The target is a phosphodiesterase from Gammaproteobacteria.

Target sequence: MKDIIAHRGFWLKTSEQNTKVAFERALSNGFGIETDLRDRNQSLVISHDVPSVDAMPFDTFLGICKHSRKDQKIALNIKADGLQPLLEEFDIKNEHFYFDMSVPDMIGFLKKSMNVFSRYSNIEEEPSLYGDCKGIWLDNFNDNKLNLVILDKFLKDNKNVVLVSPELHKKDESGYWSDLREFINSNPQWSDNIGLCTDYPSKARDYFNEK

Starting binder sequence: GKIDEDKIEIEEDDDGYNVRAYYPGEDNAVAVMYVPKDPKELKNPELVKQIDENTYKVTLPNAFGSILEATVKRDPKTDKLTLVSAKVVKEGEN

In silico complex, binder last:
Amino acid sequence: MKDIIAHRGFWLKTSEQNTKVAFERALSNGFGIETDLRDRNQSLVISHDVPSVDAMPFDTFLGICKHSRKDQKIALNIKADGLQPLLEEFDIKNEHFYFDMSVPDMIGFLKKSMNVFSRYSNIEEEPSLYGDCKGIWLDNFNDNKLNLVILDKFLKDNKNVVLVSPELHKKDESGYWSDLREFINSNPQWSDNIGLCTDYPSKARDYFNEK
Amino acid sequence: GKIDEDKIEIEEDDDGYNVRAYYPGEDNAVAVMYVPKDPKELKNPELVKQIDENTYKVTLPNAFGSILEATVKRDPKTDKLTLVSAKVVKEGEN
């Protein structure tokens, strides 16, 4: 499996989510990071919800990433429309992609040649602008099952796929991880095209490194 | 990079200790280790070396090649871990 992406960083308590220590812990342990972007006062900030005055500036986040390897993937969840002009002002050294934006806003990202992952889920079964996106953010809001048929389809279409682990939706991950590990072991040619976004990055690394 | 051994920070919370190491003049940690107070939460026993009845060395290699080592004591009456010290035992690559 190519990428283990720490959902809101590598936090050990919910109060650490999207904070400096969670980002530092994720990167120093060799994981990627998923985090949430919004604007406040015409500046990019890290925030899942409407930003407070204390929201981390995006340039502060990039400073935390300074010593990480380029292959430590950054998944940028776009929580507000129209961030493309602000994002252009930054040179993000890590491999990265943008996802979870509205379809109209997605057009703006693609026009600027930004790396966009389209969504798939049990609620949104036709990924928007599929032909123009290099990857799929593969989610499931309904249950904790891995849709192996759709995963195989996206990989055969030459998409990179980042899977949303069930615990992000407070569902048990054990069966999902078992099915994923079996799929990767049976299809080693796809190992470099699959990532996992998880609340348990250290546990995932140990699990997916087992034979 | 060379870790600033005078800036190794230990922050205790209710459940354990966060240990942070930095390059000189940097505000962001390049190594972060967590040492729980409950020994049942001490994951990866391969990184744990017992040096006497109640003393352990716990190591964390980071993604940049540095290795942090914490000295940890177990209270035999409470079965709780206390962080005694931490240091760099191997520097990472530049």

Every structure here, and every rise or fall in binding, is computed rather than measured.

Problem: What does A29H, in a binder loop, do to the starting design?

Solution: Computed binding drops sharply. A29 lies against the target's helical residue E24 and hydrogen-bonds to it through the backbone, whereas the histidine variant has no reliable docked position. The ring probably needs more room than this close approach allows.

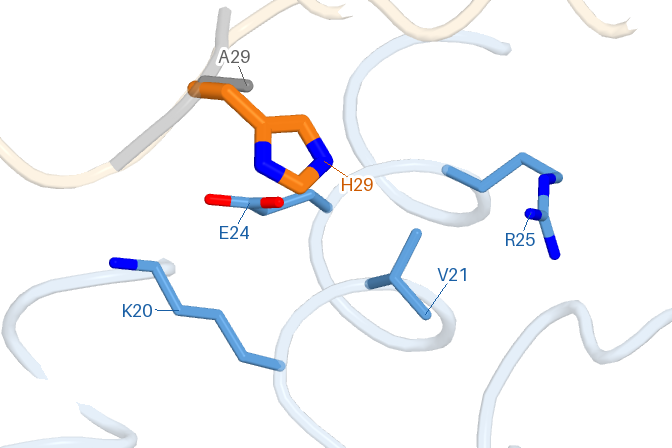
A29H is overlaid on the earlier pose near target K20, V21, E24 and R25, with the old side chain gray, the new one orange and target residues blue. Each close-up shows one of several predicted models, with close polar atoms joined by dashes; the text counts only contacts that most of the models share.

Problem: How does N28K, in the same binder loop, fare?

Solution: It comes out far behind in the prediction. The binder's N28 hydrogen-bonds to target K20 and the backbone of target G63, and rests against I64. With lysine, the model cannot settle on a complex. An amide can both donate and accept hydrogen bonds, while lysine only donates and may be repelled by K20.

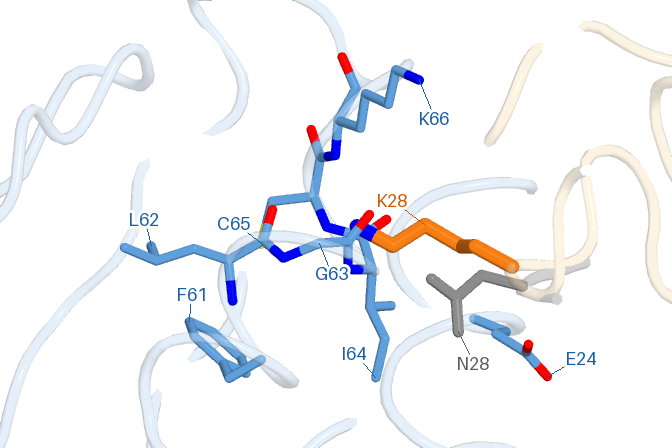
N28K is overlaid on the earlier pose, with target E24 and the stretch from F61 to K66.

Problem: What follows from P39S, in another binder loop?

Solution: The swap is predicted to be beneficial, and this variant becomes the running best. Neither proline nor serine keeps a lasting contact with the target, so the contacts do not explain the gain.

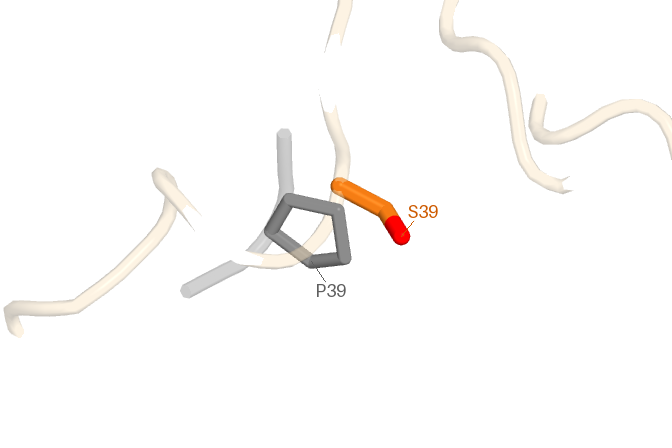
P39S is shown with no target residue close enough to draw.

Problem: What happens when the running best takes V30P, in the binder's third strand?

Solution: The result is a large predicted loss. V30 sits against H67 in a target loop, and the proline variant finds no dependable placement. Valine suits a strand, whereas proline lacks a backbone NH and may distort this part of the binding surface.

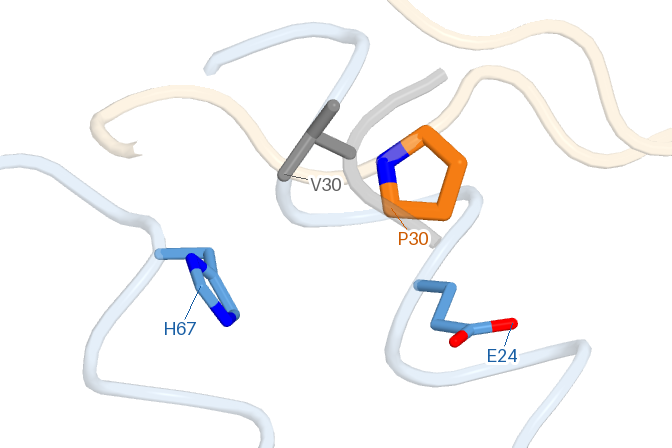
V30P is shown with target E24 and H67.

Problem: How does R20H, in the binder's second strand, compare with the running best?

Solution: It is predicted to be strongly deleterious. The binder's R20 lies along target V21 and forms a salt bridge with E24. Histidine is shorter and mostly uncharged, so it probably cannot replace that pairing, and the modelled docking becomes uncertain.

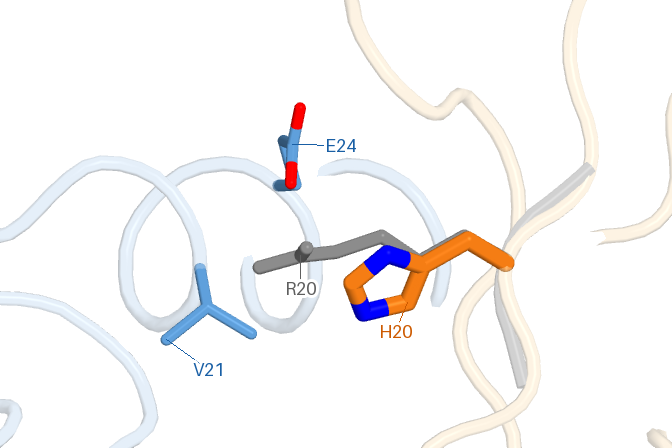
R20H is overlaid on the earlier pose beside target V21 and E24.

Problem: What is the effect of V32A, in the binder's third strand?

Solution: Computed binding goes down steeply. V32 nestles against E24 and R25 on the target helix, and no convincing complex emerges with alanine. Losing the branched side chain plausibly leaves a gap against the hydrocarbon portions of those charged residues.

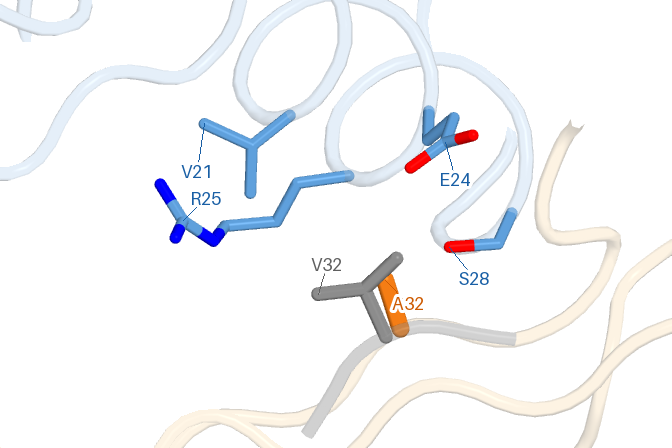
V32A is shown with target V21, E24, R25 and S28.

Problem: Where does V30F leave the binder?

Solution: The variant finishes far behind the running best in the prediction. Valine's contact with target H67 gives way to an unresolved docking. Phenylalanine could in principle stack with histidine, but here its ring is probably too bulky.

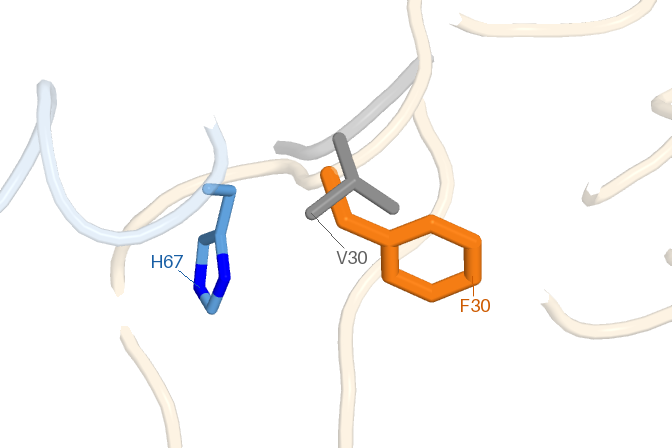
V30F is shown beside target H67.

Problem: What does A63T, in a binder loop, change?

Solution: It brings a predicted loss. The binder's A63 makes a backbone-to-backbone hydrogen bond with target S28. Threonine keeps that bond and also touches target N29 and G30. Added contact need not be favorable: a branched, polar side chain may sit less comfortably here than a methyl group.

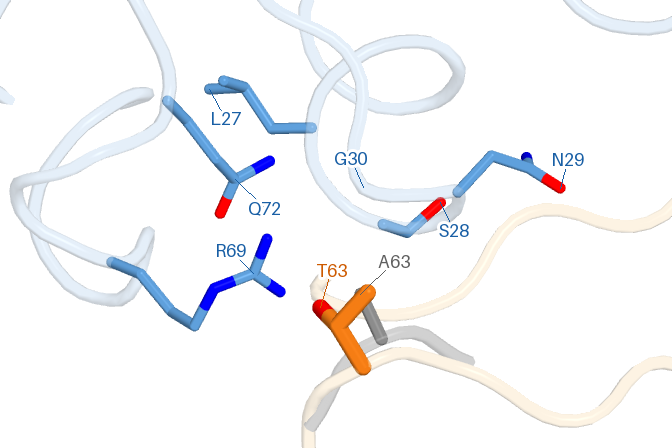
A63T is shown with target L27, S28, N29, G30, R69 and Q72.

Problem: How does the prediction respond to Y23L, in the loop after the binder's second strand?

Solution: Computed binding goes down. Leucine still touches target H67, as tyrosine does, but elsewhere the binder's A63 loses its backbone bond to target S28 and the binder's F64 loses contact with target S68. The flat aromatic ring may help seat the binder so that this other loop can engage.

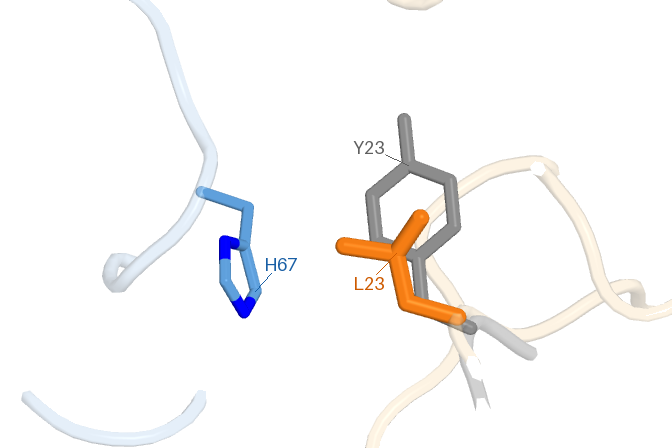
Y23L is shown beside target H67.

Problem: And what of Y23G, at the same binder position?

Solution: This swap is a large predicted loss, with no trustworthy arrangement of the two proteins. Glycine removes the side chain that meets target H67 and may loosen the loop. Together with the leucine variant, it suggests that bulk provides some support here and tyrosine's ring provides more.

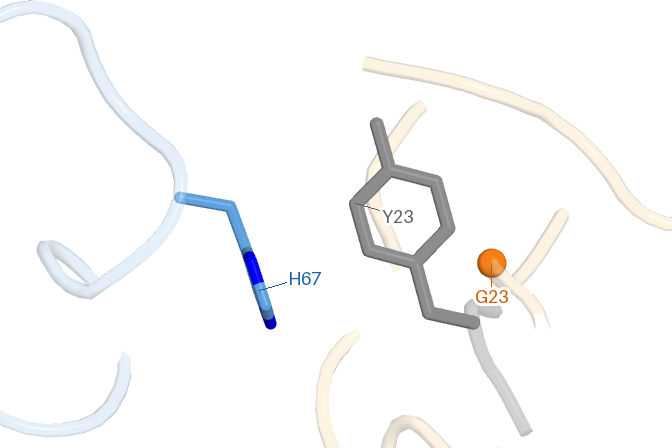
Y23G is shown beside target H67.

Problem: What happens with V32W in the binder's third strand?

Solution: It comes out well behind in the prediction, by a wide margin. Where valine fits against target E24 and R25, tryptophan leaves the binder without a clear placement. Since alanine also fares badly, the site seems to require a particular size, with tryptophan overfilling it.

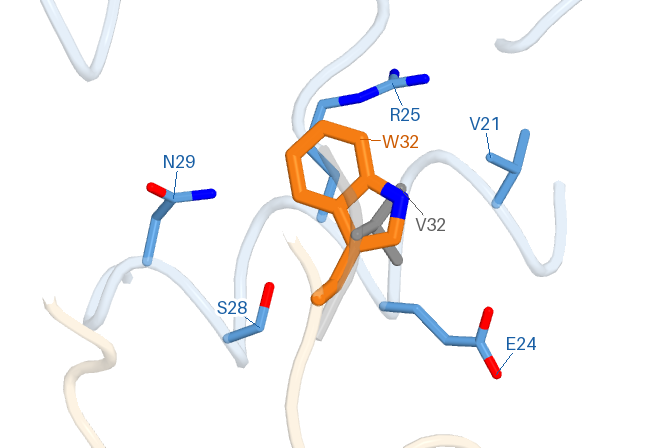
V32W is shown with target V21, E24, R25, S28 and N29.

Problem: How does N62D, in the binder's fifth strand, fare?

Solution: Computed binding rises sharply, and the running best now carries P39S and N62D. Both asparagine and aspartate only graze target S28, and the contacts change next door. The binder's A63 trades its backbone bond with S28 for one with target R69, and the binder's F64 gains contact with R69 too. The added negative charge may favor this approach to the arginine, although D62 itself shows no salt bridge.

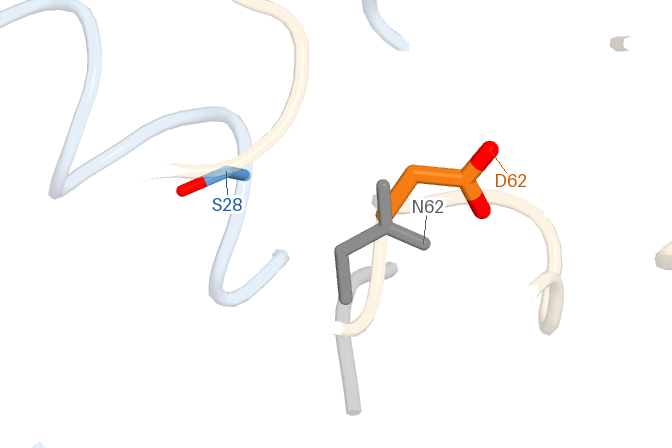
N62D is shown beside target S28.

Problem: What does V30P do in a binder that now includes N62D?

Solution: It is again predicted to be strongly deleterious. Valine still rests on target H67 in the running best, and proline again yields no credible complex. The new contacts with target R69 apparently cannot offset the likely disturbance to the strand.

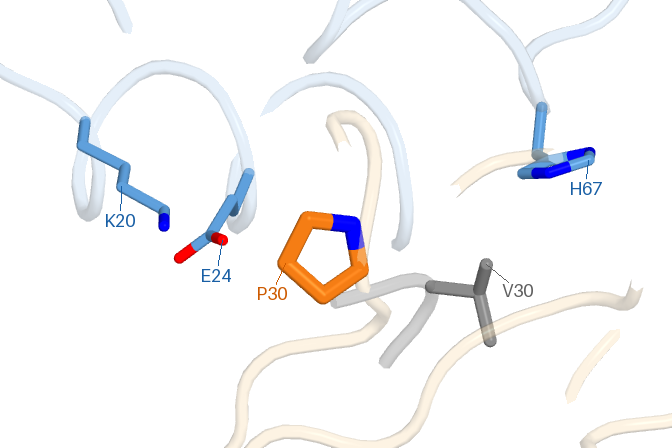
V30P is overlaid on the earlier pose, with target K20, E24 and H67.

Problem: What comes of Y34F, further along the binder's third strand?

Solution: A large predicted loss follows. Y34 leans on L12 in a target loop, and the phenylalanine variant has no reliable docked position. The swap removes only a hydroxyl group, which makes no evident hydrogen bond to the target, so the contacts leave the size of this loss unexplained.

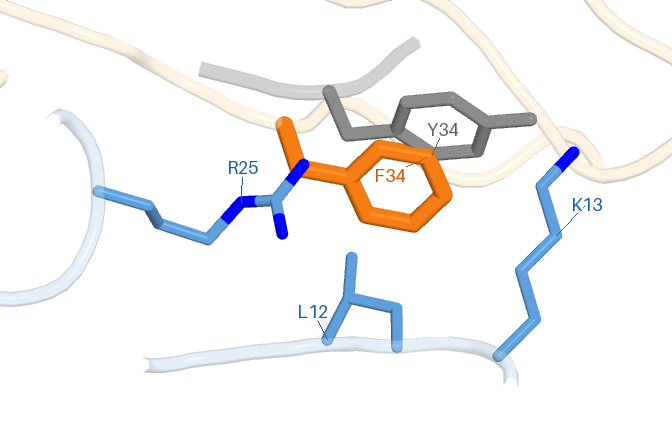
Y34F is shown with target L12, K13 and R25.

Problem: What is the outcome of P61S, in the binder's fifth strand?

Solution: The variant comes out ahead in the prediction, and P61S joins P39S and N62D in the running best. Serine, like proline, just brushes target S28, so the contacts offer no explanation. Removing proline's ring may let the strand adopt a more favorable shape.

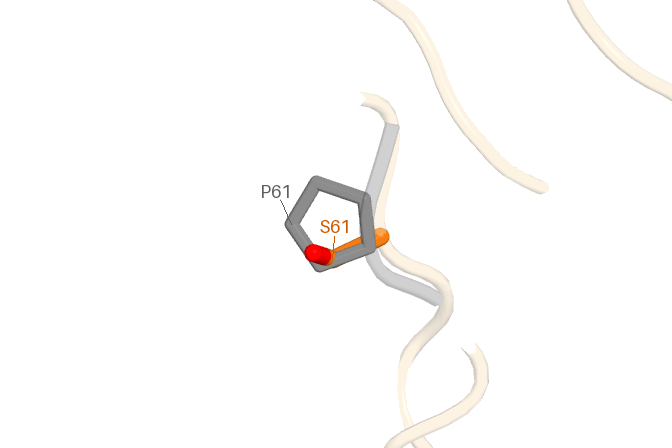
P61S is shown with no target residue near enough to draw.

Problem: How does the binder fare with V30T?

Solution: Computed binding falls a long way. Threonine has nearly the shape of the valine that meets target H67, yet the docking becomes uncertain. Exchanging a methyl for a hydroxyl may place a polar group where it has no partner. With proline and phenylalanine also far behind, this position appears to need a compact, nonpolar residue suited to a strand.

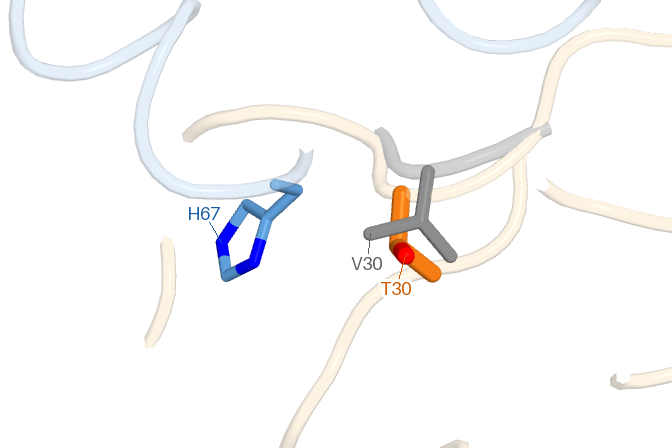
V30T is shown beside target H67.

Problem: What does N28L, in the loop before the binder's third strand, do?

Solution: It is predicted to be strongly deleterious. Leucine touches target G63, but asparagine's hydrogen bonds to K20 and G63 disappear, along with its contact with target I64. The binder's neighboring A29 also loses its backbone bond to target E24. As lysine is a large predicted loss too, the short, neutral amide seems to be what anchors this loop.

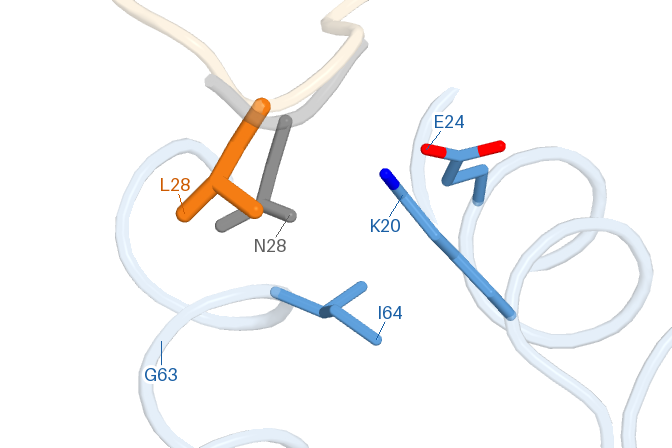
N28L is shown with target K20, E24, G63 and I64.

The best design overall carries P39S, P61S and N62D. It comes out far ahead of the start in the prediction, and its interface is modelled with confidence.

Final binder sequence: GKIDEDKIEIEEDDDGYNVRAYYPGEDNAVAVMYVPKDSKELKNPELVKQIDENTYKVTLSDAFGSILEATVKRDPKTDKLTLVSAKVVKEGEN

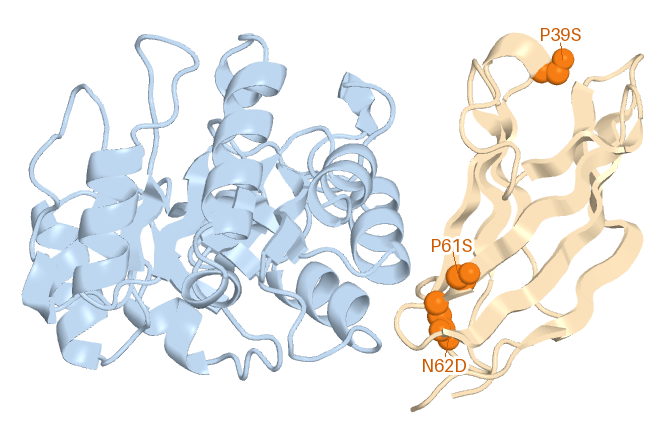
The whole final complex is shown with the target pale blue, the binder pale orange and the side chains that differ from the start as orange spheres.

The predictions favor a binder that fits closely against the target helix bearing K20, E24 and R25 and against the loop from H67 to R69. At the helix, they favor a long, positive R20 on the binder to pair with E24, a small A29 and a medium-sized, nonpolar V32. The binder's N28 supplies an amide that links target K20 to the backbone of target G63. Target H67 is best met by an aromatic Y23 and a compact, nonpolar V30, and target L12 by Y34 with its hydroxyl intact.

Other binder residues contribute to the modelled interface but are never swapped, so their needs are less certain. Acidic D13 and D15 pair with target K13, though D13 also lies near the like charge of target E16. Binder E26 pairs with target K66 and hydrogen-bonds to H67, N18 hydrogen-bonds to target R25, and the backbone of D27 bonds to target K20. The ring of binder F64 lies across target H67, S68 and R69.

The predicted gains come from binder positions with little or no direct contact: serine in place of proline at 39 and 61, and aspartate at 62, next to a small A63 whose backbone bonds to target R69. The predictions disfavor added bulk at binder positions 29, 30, 32 and 63, smaller side chains at 23 and 32, proline or threonine at 30, and losing the arginine at 20, the amide at 28 or the hydroxyl at 34.